# Interface changes in a minibinder against translation initiation factor IF-2

The surface that the binder covers on translation initiation factor IF-2 is a mostly helical patch of leucine, isoleucine and tyrosine side chains, bordered by charged residues and an N-terminal loop. The target sequence comes from the Terrabacteria group and may represent one domain of the protein. All structures and binding outcomes here are computed predictions, not measurements.

Target sequence: MGFADLSIADIAAEYHLPVEKVFHLCDRFKIAYKNQHTCLALEDAKAVISEILASKPKNLNDQDS

Starting 84-residue minibinder: SRMRRLMRRLMKMFEARARILLIEVAIYMDNDPELKSALIRIMERVEKTGDFRGQAYDVIELIDASGKPELEPLKRRIERFLAN

In the starting model, binder helix 2 lays Ile20, Ile23, Glu24 and Ile27 across the patch. Around them, binder Arg4, Arg19, Asp30 and Arg77 form salt bridges with target Glu43, Asp5, Lys46 and Glu14, respectively. Each candidate carries several swaps made on the incumbent, the best binder so far, and these are carried forward only if it ranks higher.

## Helix 2 and the scaffold around it

Within the binder, p.Glu24Asp with p.Glu70Asp greatly decreases predicted affinity for the target. Asp24 keeps the hydrogen bond to target Tyr15 but no longer packs against that ring or target Leu53, and binder Ile20 loses target Asp10. Binder position 70 has no stable contact, so the shorter reach at 24 is the likelier cause.

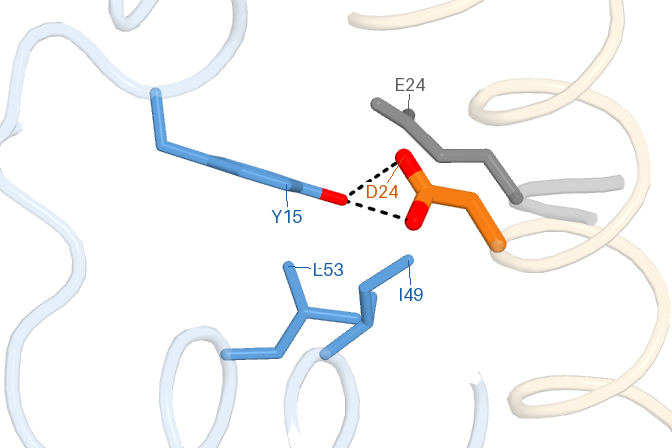
The p.Glu24Asp swap, with the old side chain in gray, the new one in orange, and target Tyr15, Ile49 and Leu53 in blue. Throughout, dashed lines are the polar contacts of just the one model drawn; the text goes by what most predictions agree on, which may be fewer bonds.

Benchmarked against the incumbent, the candidate with p.Met7Ile, p.Ala16Pro and p.Arg19Tyr ranks lower for predicted binding. Tyr19 keeps a backbone hydrogen bond to target Asp5 and meets target Leu6, but the salt bridge disappears. Pro16 only grazes target Asp10, and Ile7 loses a marginal contact with target Leu42. Proline, lacking a backbone amide hydrogen, may also disturb helix 2.

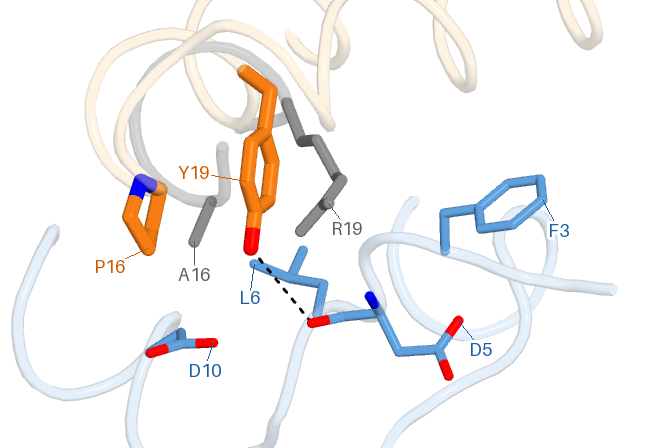
The p.Arg19Tyr and p.Ala16Pro swaps beside target Phe3, Asp5, Leu6 and Asp10.

The pairing of p.Glu24Gln and p.Asp30Asn weakens modelled affinity. Gln24 retains the hydrogen bond to target Tyr15 without packing on its ring, and Asn30 cannot form the salt bridge to target Lys46. A new bridge from binder Arg80 to target Asp64 apparently does not compensate.

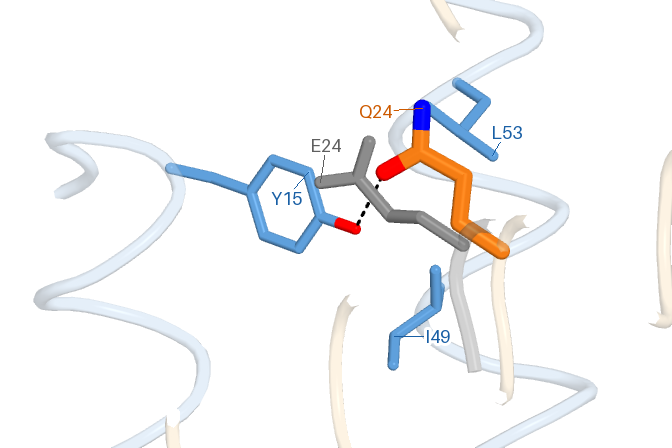
The p.Glu24Gln swap beside target Tyr15, Ile49 and Leu53.

Here p.Ala18Glu and p.Glu72Met raise predicted binding substantially, and the candidate becomes the incumbent. Neither position contacts the target steadily, before or after. Binder Arg19 gains packing against target Leu6, while binder Ile20 and Arg77 lose packing against target Asp10 and Glu14, respectively. These shifts do not explain the gain.

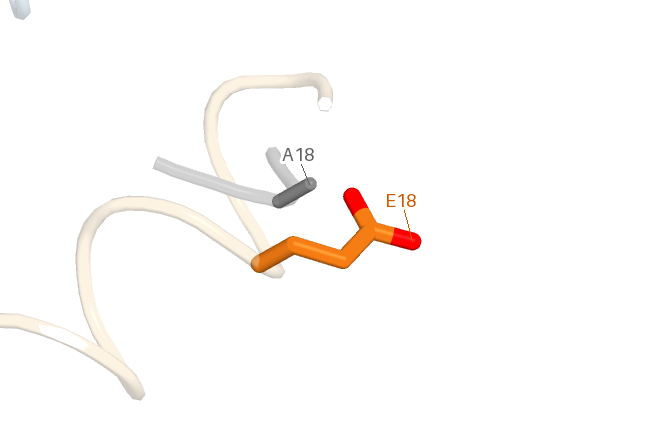
The p.Ala18Glu swap, with no target residue close enough to be drawn.

## The hydrophobic patch and helix 1

Introducing p.Ile23Tyr and p.Arg76Asp sharply decreases the binder's expected affinity. Tyr23 keeps the isoleucine's contacts with target Leu42, Lys46 and Ile49 and adds target Leu6 and Ala45, so lost contacts are not the explanation. The ring may be too bulky for this site, although the charge reversal at binder position 76, which has no steady contact, could also contribute.

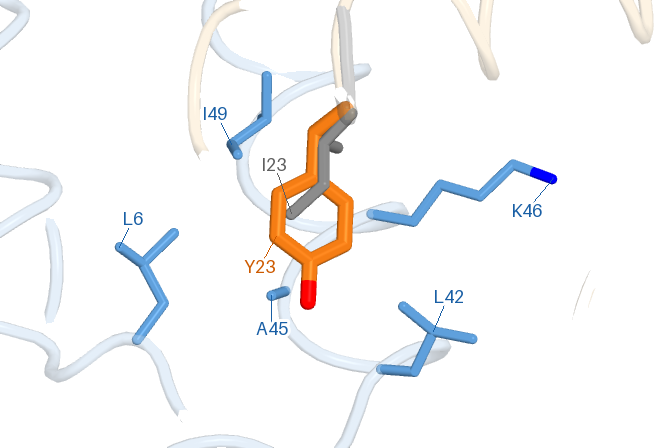
The p.Ile23Tyr swap among target Leu6, Leu42, Ala45, Lys46 and Ile49.

Against the incumbent, the candidate with p.Lys12Tyr and p.Ile27Val ranks far lower for computed binding. The smaller Val27 touches target Ser50 and Leu53 but gives up target Lys46 and Ile49, which plausibly loosens the packing. Tyr12 adds target Phe3, binder Met11 replaces Met7 against target Leu42, and binder Arg19 leaves target Leu6, so rearrangement near helix 1 may share the cost.

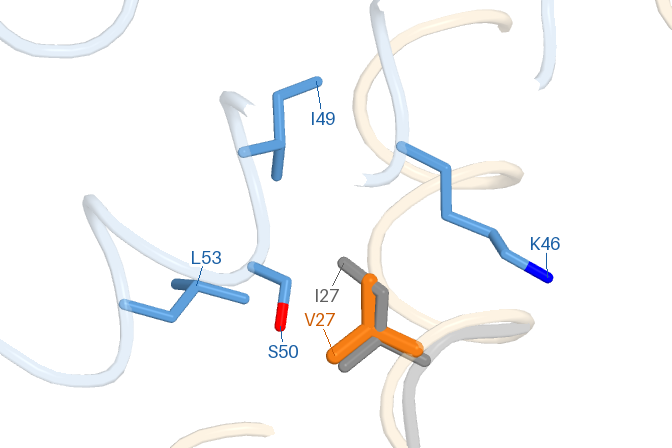
The p.Ile27Val swap beside target Lys46, Ile49, Ser50 and Leu53.

Combining p.Arg4Lys with p.Ile20Trp greatly weakens predicted affinity. Ile20 rests on target Leu6, Glu14 and Tyr15, and Trp20 additionally reaches target Asp10, Ile11 and Ile49. However, binder Met7, Lys12 and Ala16 lose their packing, suggesting that the large indole displaces its neighbours. Lys4 still touches target Glu43, but without the salt bridge.

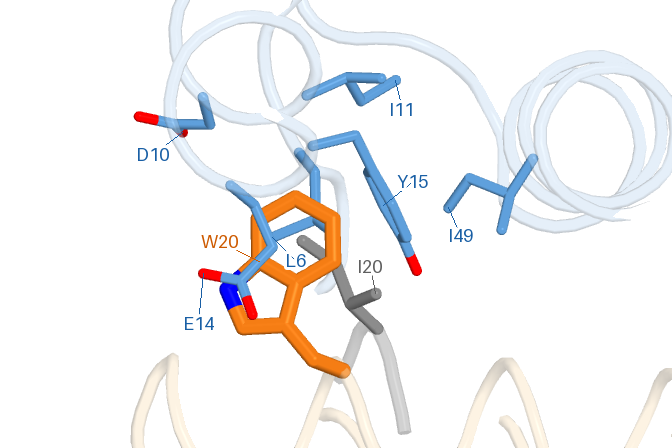
The p.Ile20Trp swap among target Leu6, Asp10, Ile11, Glu14, Tyr15 and Ile49.

Here p.Arg8Leu, p.Gln55Phe and p.Lys68Tyr raise modelled binding, and all are carried forward. Where Arg8 only brushes target Leu42, Leu8 packs against it, and binder Ile27 regains target Leu53. Phe55 and Tyr68 make no stable target contact. Matching one nonpolar side chain with another is a plausible source of the gain, though no swap is isolated.

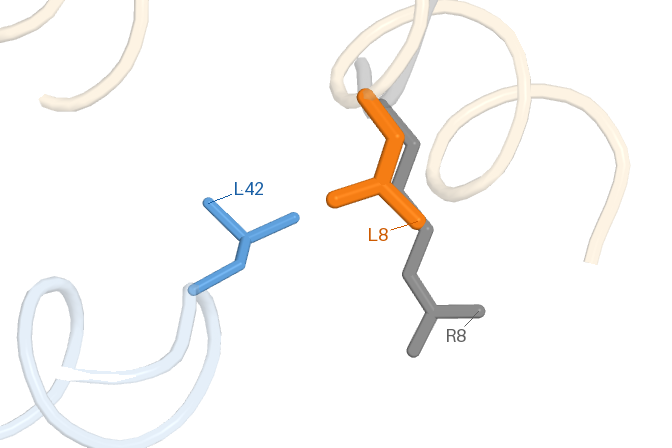
The p.Arg8Leu swap beside target Leu42.

Within the binder, p.Ile20Arg with p.Pro73Val severely decreases predicted affinity. The complex cannot be modelled reliably, so the new contacts are unknown. Placing a charge where isoleucine lies against target Leu6 and Tyr15 is probably costly, and replacing Pro73 may also alter binder helix 5.

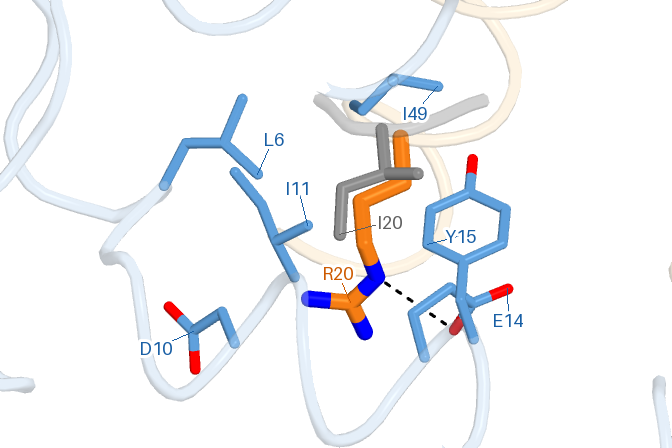
The p.Ile20Arg swap with target Leu6, Asp10, Ile11, Glu14, Tyr15 and Ile49.

## Around target Glu14 and Tyr15

Compared with the incumbent, the candidate carrying p.Arg4Pro, p.Arg17Tyr and p.Glu24Asp ranks far lower for expected binding. Its placement on the target is uncertain. It removes the arginine that pairs with target Glu43, puts proline in helix 1, replaces a residue that skims target Glu14 and again shortens Glu24. Any of these could contribute.

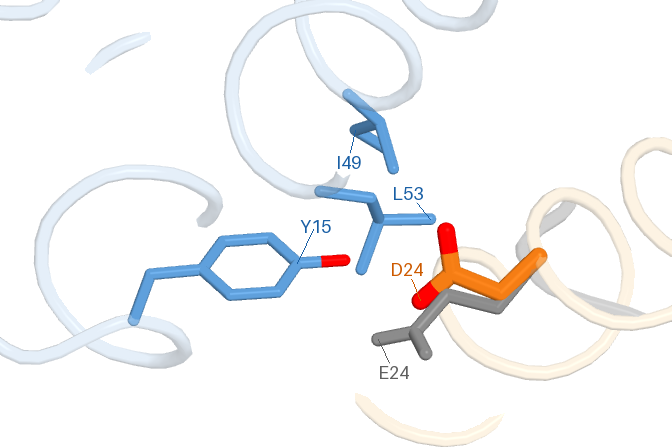
The p.Glu24Asp swap laid onto the incumbent's pose, with target Tyr15, Ile49 and Leu53.

Together, p.Leu8Trp, p.Glu24Tyr and p.Arg77Thr markedly weaken computed affinity. Trp8 leaves target Leu42 for target Gly2 and Phe3. Tyr24 keeps target Leu53 but loses both the hydrogen bond and the packing with target Tyr15, and Thr77 forfeits the salt bridge to target Glu14. Each swap removes an interaction, so the cost cannot be assigned to one.

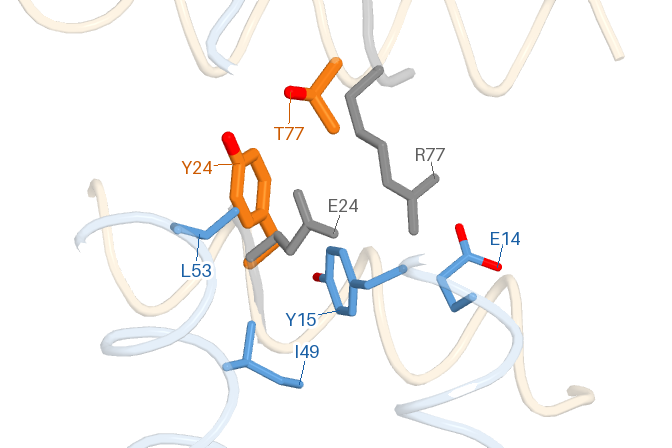
The p.Glu24Tyr and p.Arg77Thr swaps beside target Glu14, Tyr15, Ile49 and Leu53.

Here p.Asp30Arg and p.Arg77Gln lower predicted binding steeply. The salt bridges to target Lys46 and Glu14 both vanish: Arg30 finds no stable partner, and Gln77 only grazes target Glu14, Tyr15 and Lys58. Binder Arg4 also loses packing against target Glu43. Poorer charge matching at the rim is a reasonable explanation.

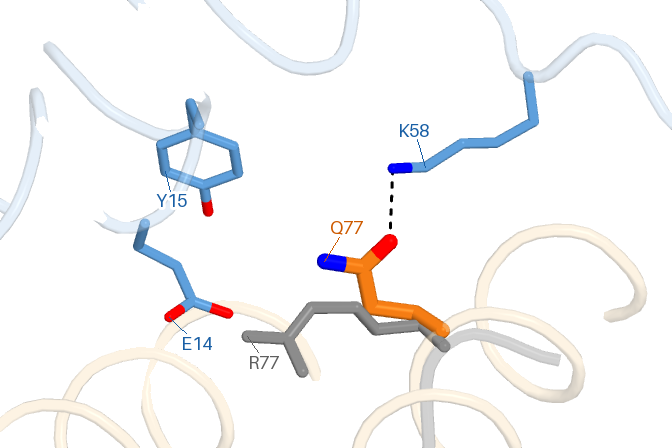
The p.Arg77Gln swap beside target Glu14, Tyr15 and Lys58.

## The target's N-terminal loop and the edges of the patch

Introducing p.Arg19Trp and p.Ile23Val greatly decreases the binder's modelled affinity. Trp19 stays against target Leu6 but loses arginine's hydrogen bonds to the backbone of target Phe3 and Asp5, along with its contact with target Ala4. Val23 no longer reaches target Leu42, which binder Met11 now touches. Together with the Tyr23 candidate, this suggests that position 23 needs a closely matched size.

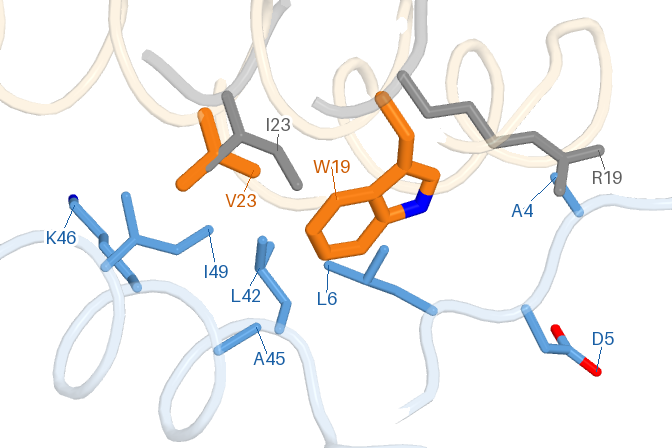
The p.Arg19Trp and p.Ile23Val swaps with target Ala4, Asp5, Leu6, Leu42, Ala45, Lys46 and Ile49.

Benchmarked against the incumbent, the candidate with p.Arg17Glu and p.Tyr28Lys ranks far lower for predicted binding. No dependable bound arrangement emerges. Arg17 and Tyr28 only brush target Glu14 and Leu53, respectively, so their contacts do not account for the drop. Repulsion between binder Glu17 and target Glu14 is one possibility.

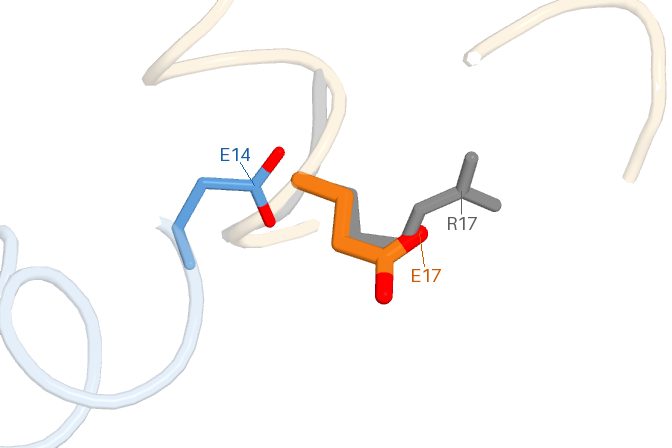
The p.Arg17Glu swap laid onto the incumbent's pose, with target Glu14.

The set p.Leu8Arg, p.Phe55Gln and p.Met72Glu, which restores starting residues, weakens expected affinity. Arg8 lies against target Phe3 instead of Leu42, and binder Arg4, Met7 and Ile27 lose packing against target Glu43, Leu42 and Leu53, respectively. This is consistent with a benefit from Leu8, although binder positions 55 and 72 may matter without steady target contact.

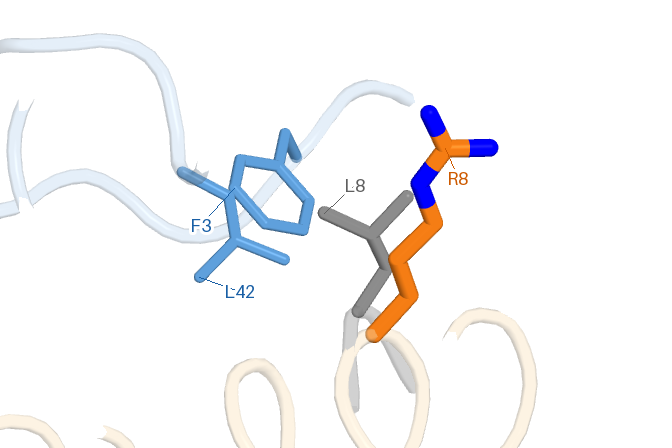
The p.Leu8Arg swap beside target Phe3 and Leu42.

Here p.Arg4Asn and p.Arg19Asn raise predicted binding, giving a new incumbent. Asn4 trades the salt bridge for hydrogen bonds to target Glu43 and Lys46 and packs against target Leu42, while binder Met7 gains target Lys46. An amide both donates and accepts hydrogen bonds, which may suit these oppositely charged neighbours. Asn19 gives up arginine's backbone hydrogen bonds and merely skims target Phe3. Binder Asp30 also loses its bridge to target Lys46, and binder Ile27 leaves target Leu53, so these interactions appear dispensable in this setting.

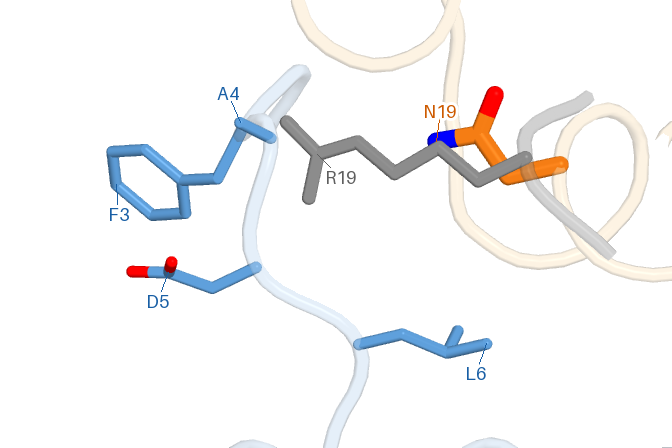
The p.Arg19Asn swap beside target Phe3, Ala4, Asp5 and Leu6.

Within the binder, p.Glu24Tyr with p.Arg77Lys sharply decreases computed affinity. Lys77 preserves the salt bridge to target Glu14, whereas Tyr24 again keeps target Leu53 and loses target Tyr15. Binder Met7 also loses target Lys46. With the charge pair intact, removal of Glu24 is the likelier cause.

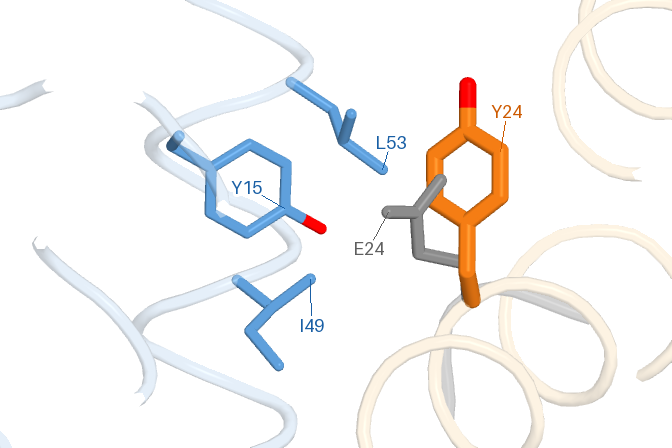
The p.Glu24Tyr swap beside target Tyr15, Ile49 and Leu53.

## The interface as a whole

The best design carries p.Arg4Asn, p.Arg8Leu, p.Ala18Glu, p.Arg19Asn, p.Gln55Phe, p.Lys68Tyr and p.Glu72Met. It ranks far above the start for predicted binding, and its interface is modelled with confidence.

Best design: SRMNRLMLRLMKMFEARENILLIEVAIYMDNDPELKSALIRIMERVEKTGDFRGFAYDVIELIDASGYPELMPLKRRIERFLAN

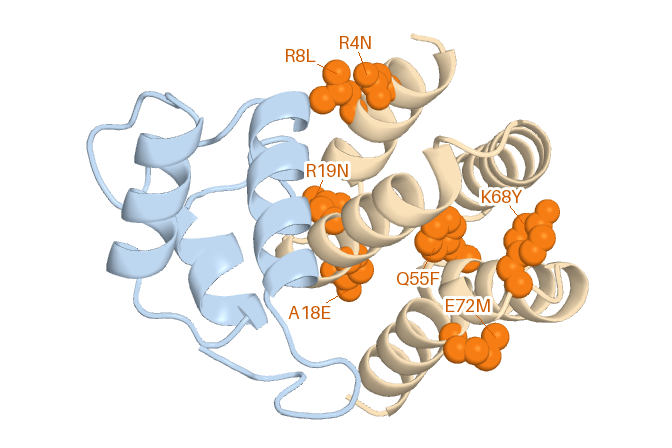
The whole final complex, with the target in pale blue, the binder in pale orange and side chains that differ from the start as orange spheres.

Because swaps always come in groups, preferences at single positions are inferences. The predictions favor medium-sized aliphatic side chains along binder helix 2: Ile20 against target Leu6 and Tyr15, Ile23 against target Leu42 and Ile49, and Ile27 against target Lys46, Ile49 and Ser50. Beside them they favor binder Glu24, which both hydrogen-bonds to and packs against target Tyr15. At the edges, they favor binder Leu8 on target Leu42, a small amide at binder position 4 near target Glu43 and Lys46, and binder Arg77 opposite target Glu14. Binder position 19 tolerates asparagine, and binder Glu18, Phe55, Tyr68 and Met72 accompany gains without steady contacts of their own.

In the binder, the predictions disfavor tryptophan or arginine at 20, tyrosine at 23, valine at 23 or 27, and aspartate, glutamine or tyrosine at 24. Candidates with aromatic residues at 19, new helical prolines, reversed charges at 17 or 30, or a neutral residue at 77 also rank lower. Overall, the models favor side chains that fit this patch closely over larger ones that touch more of it.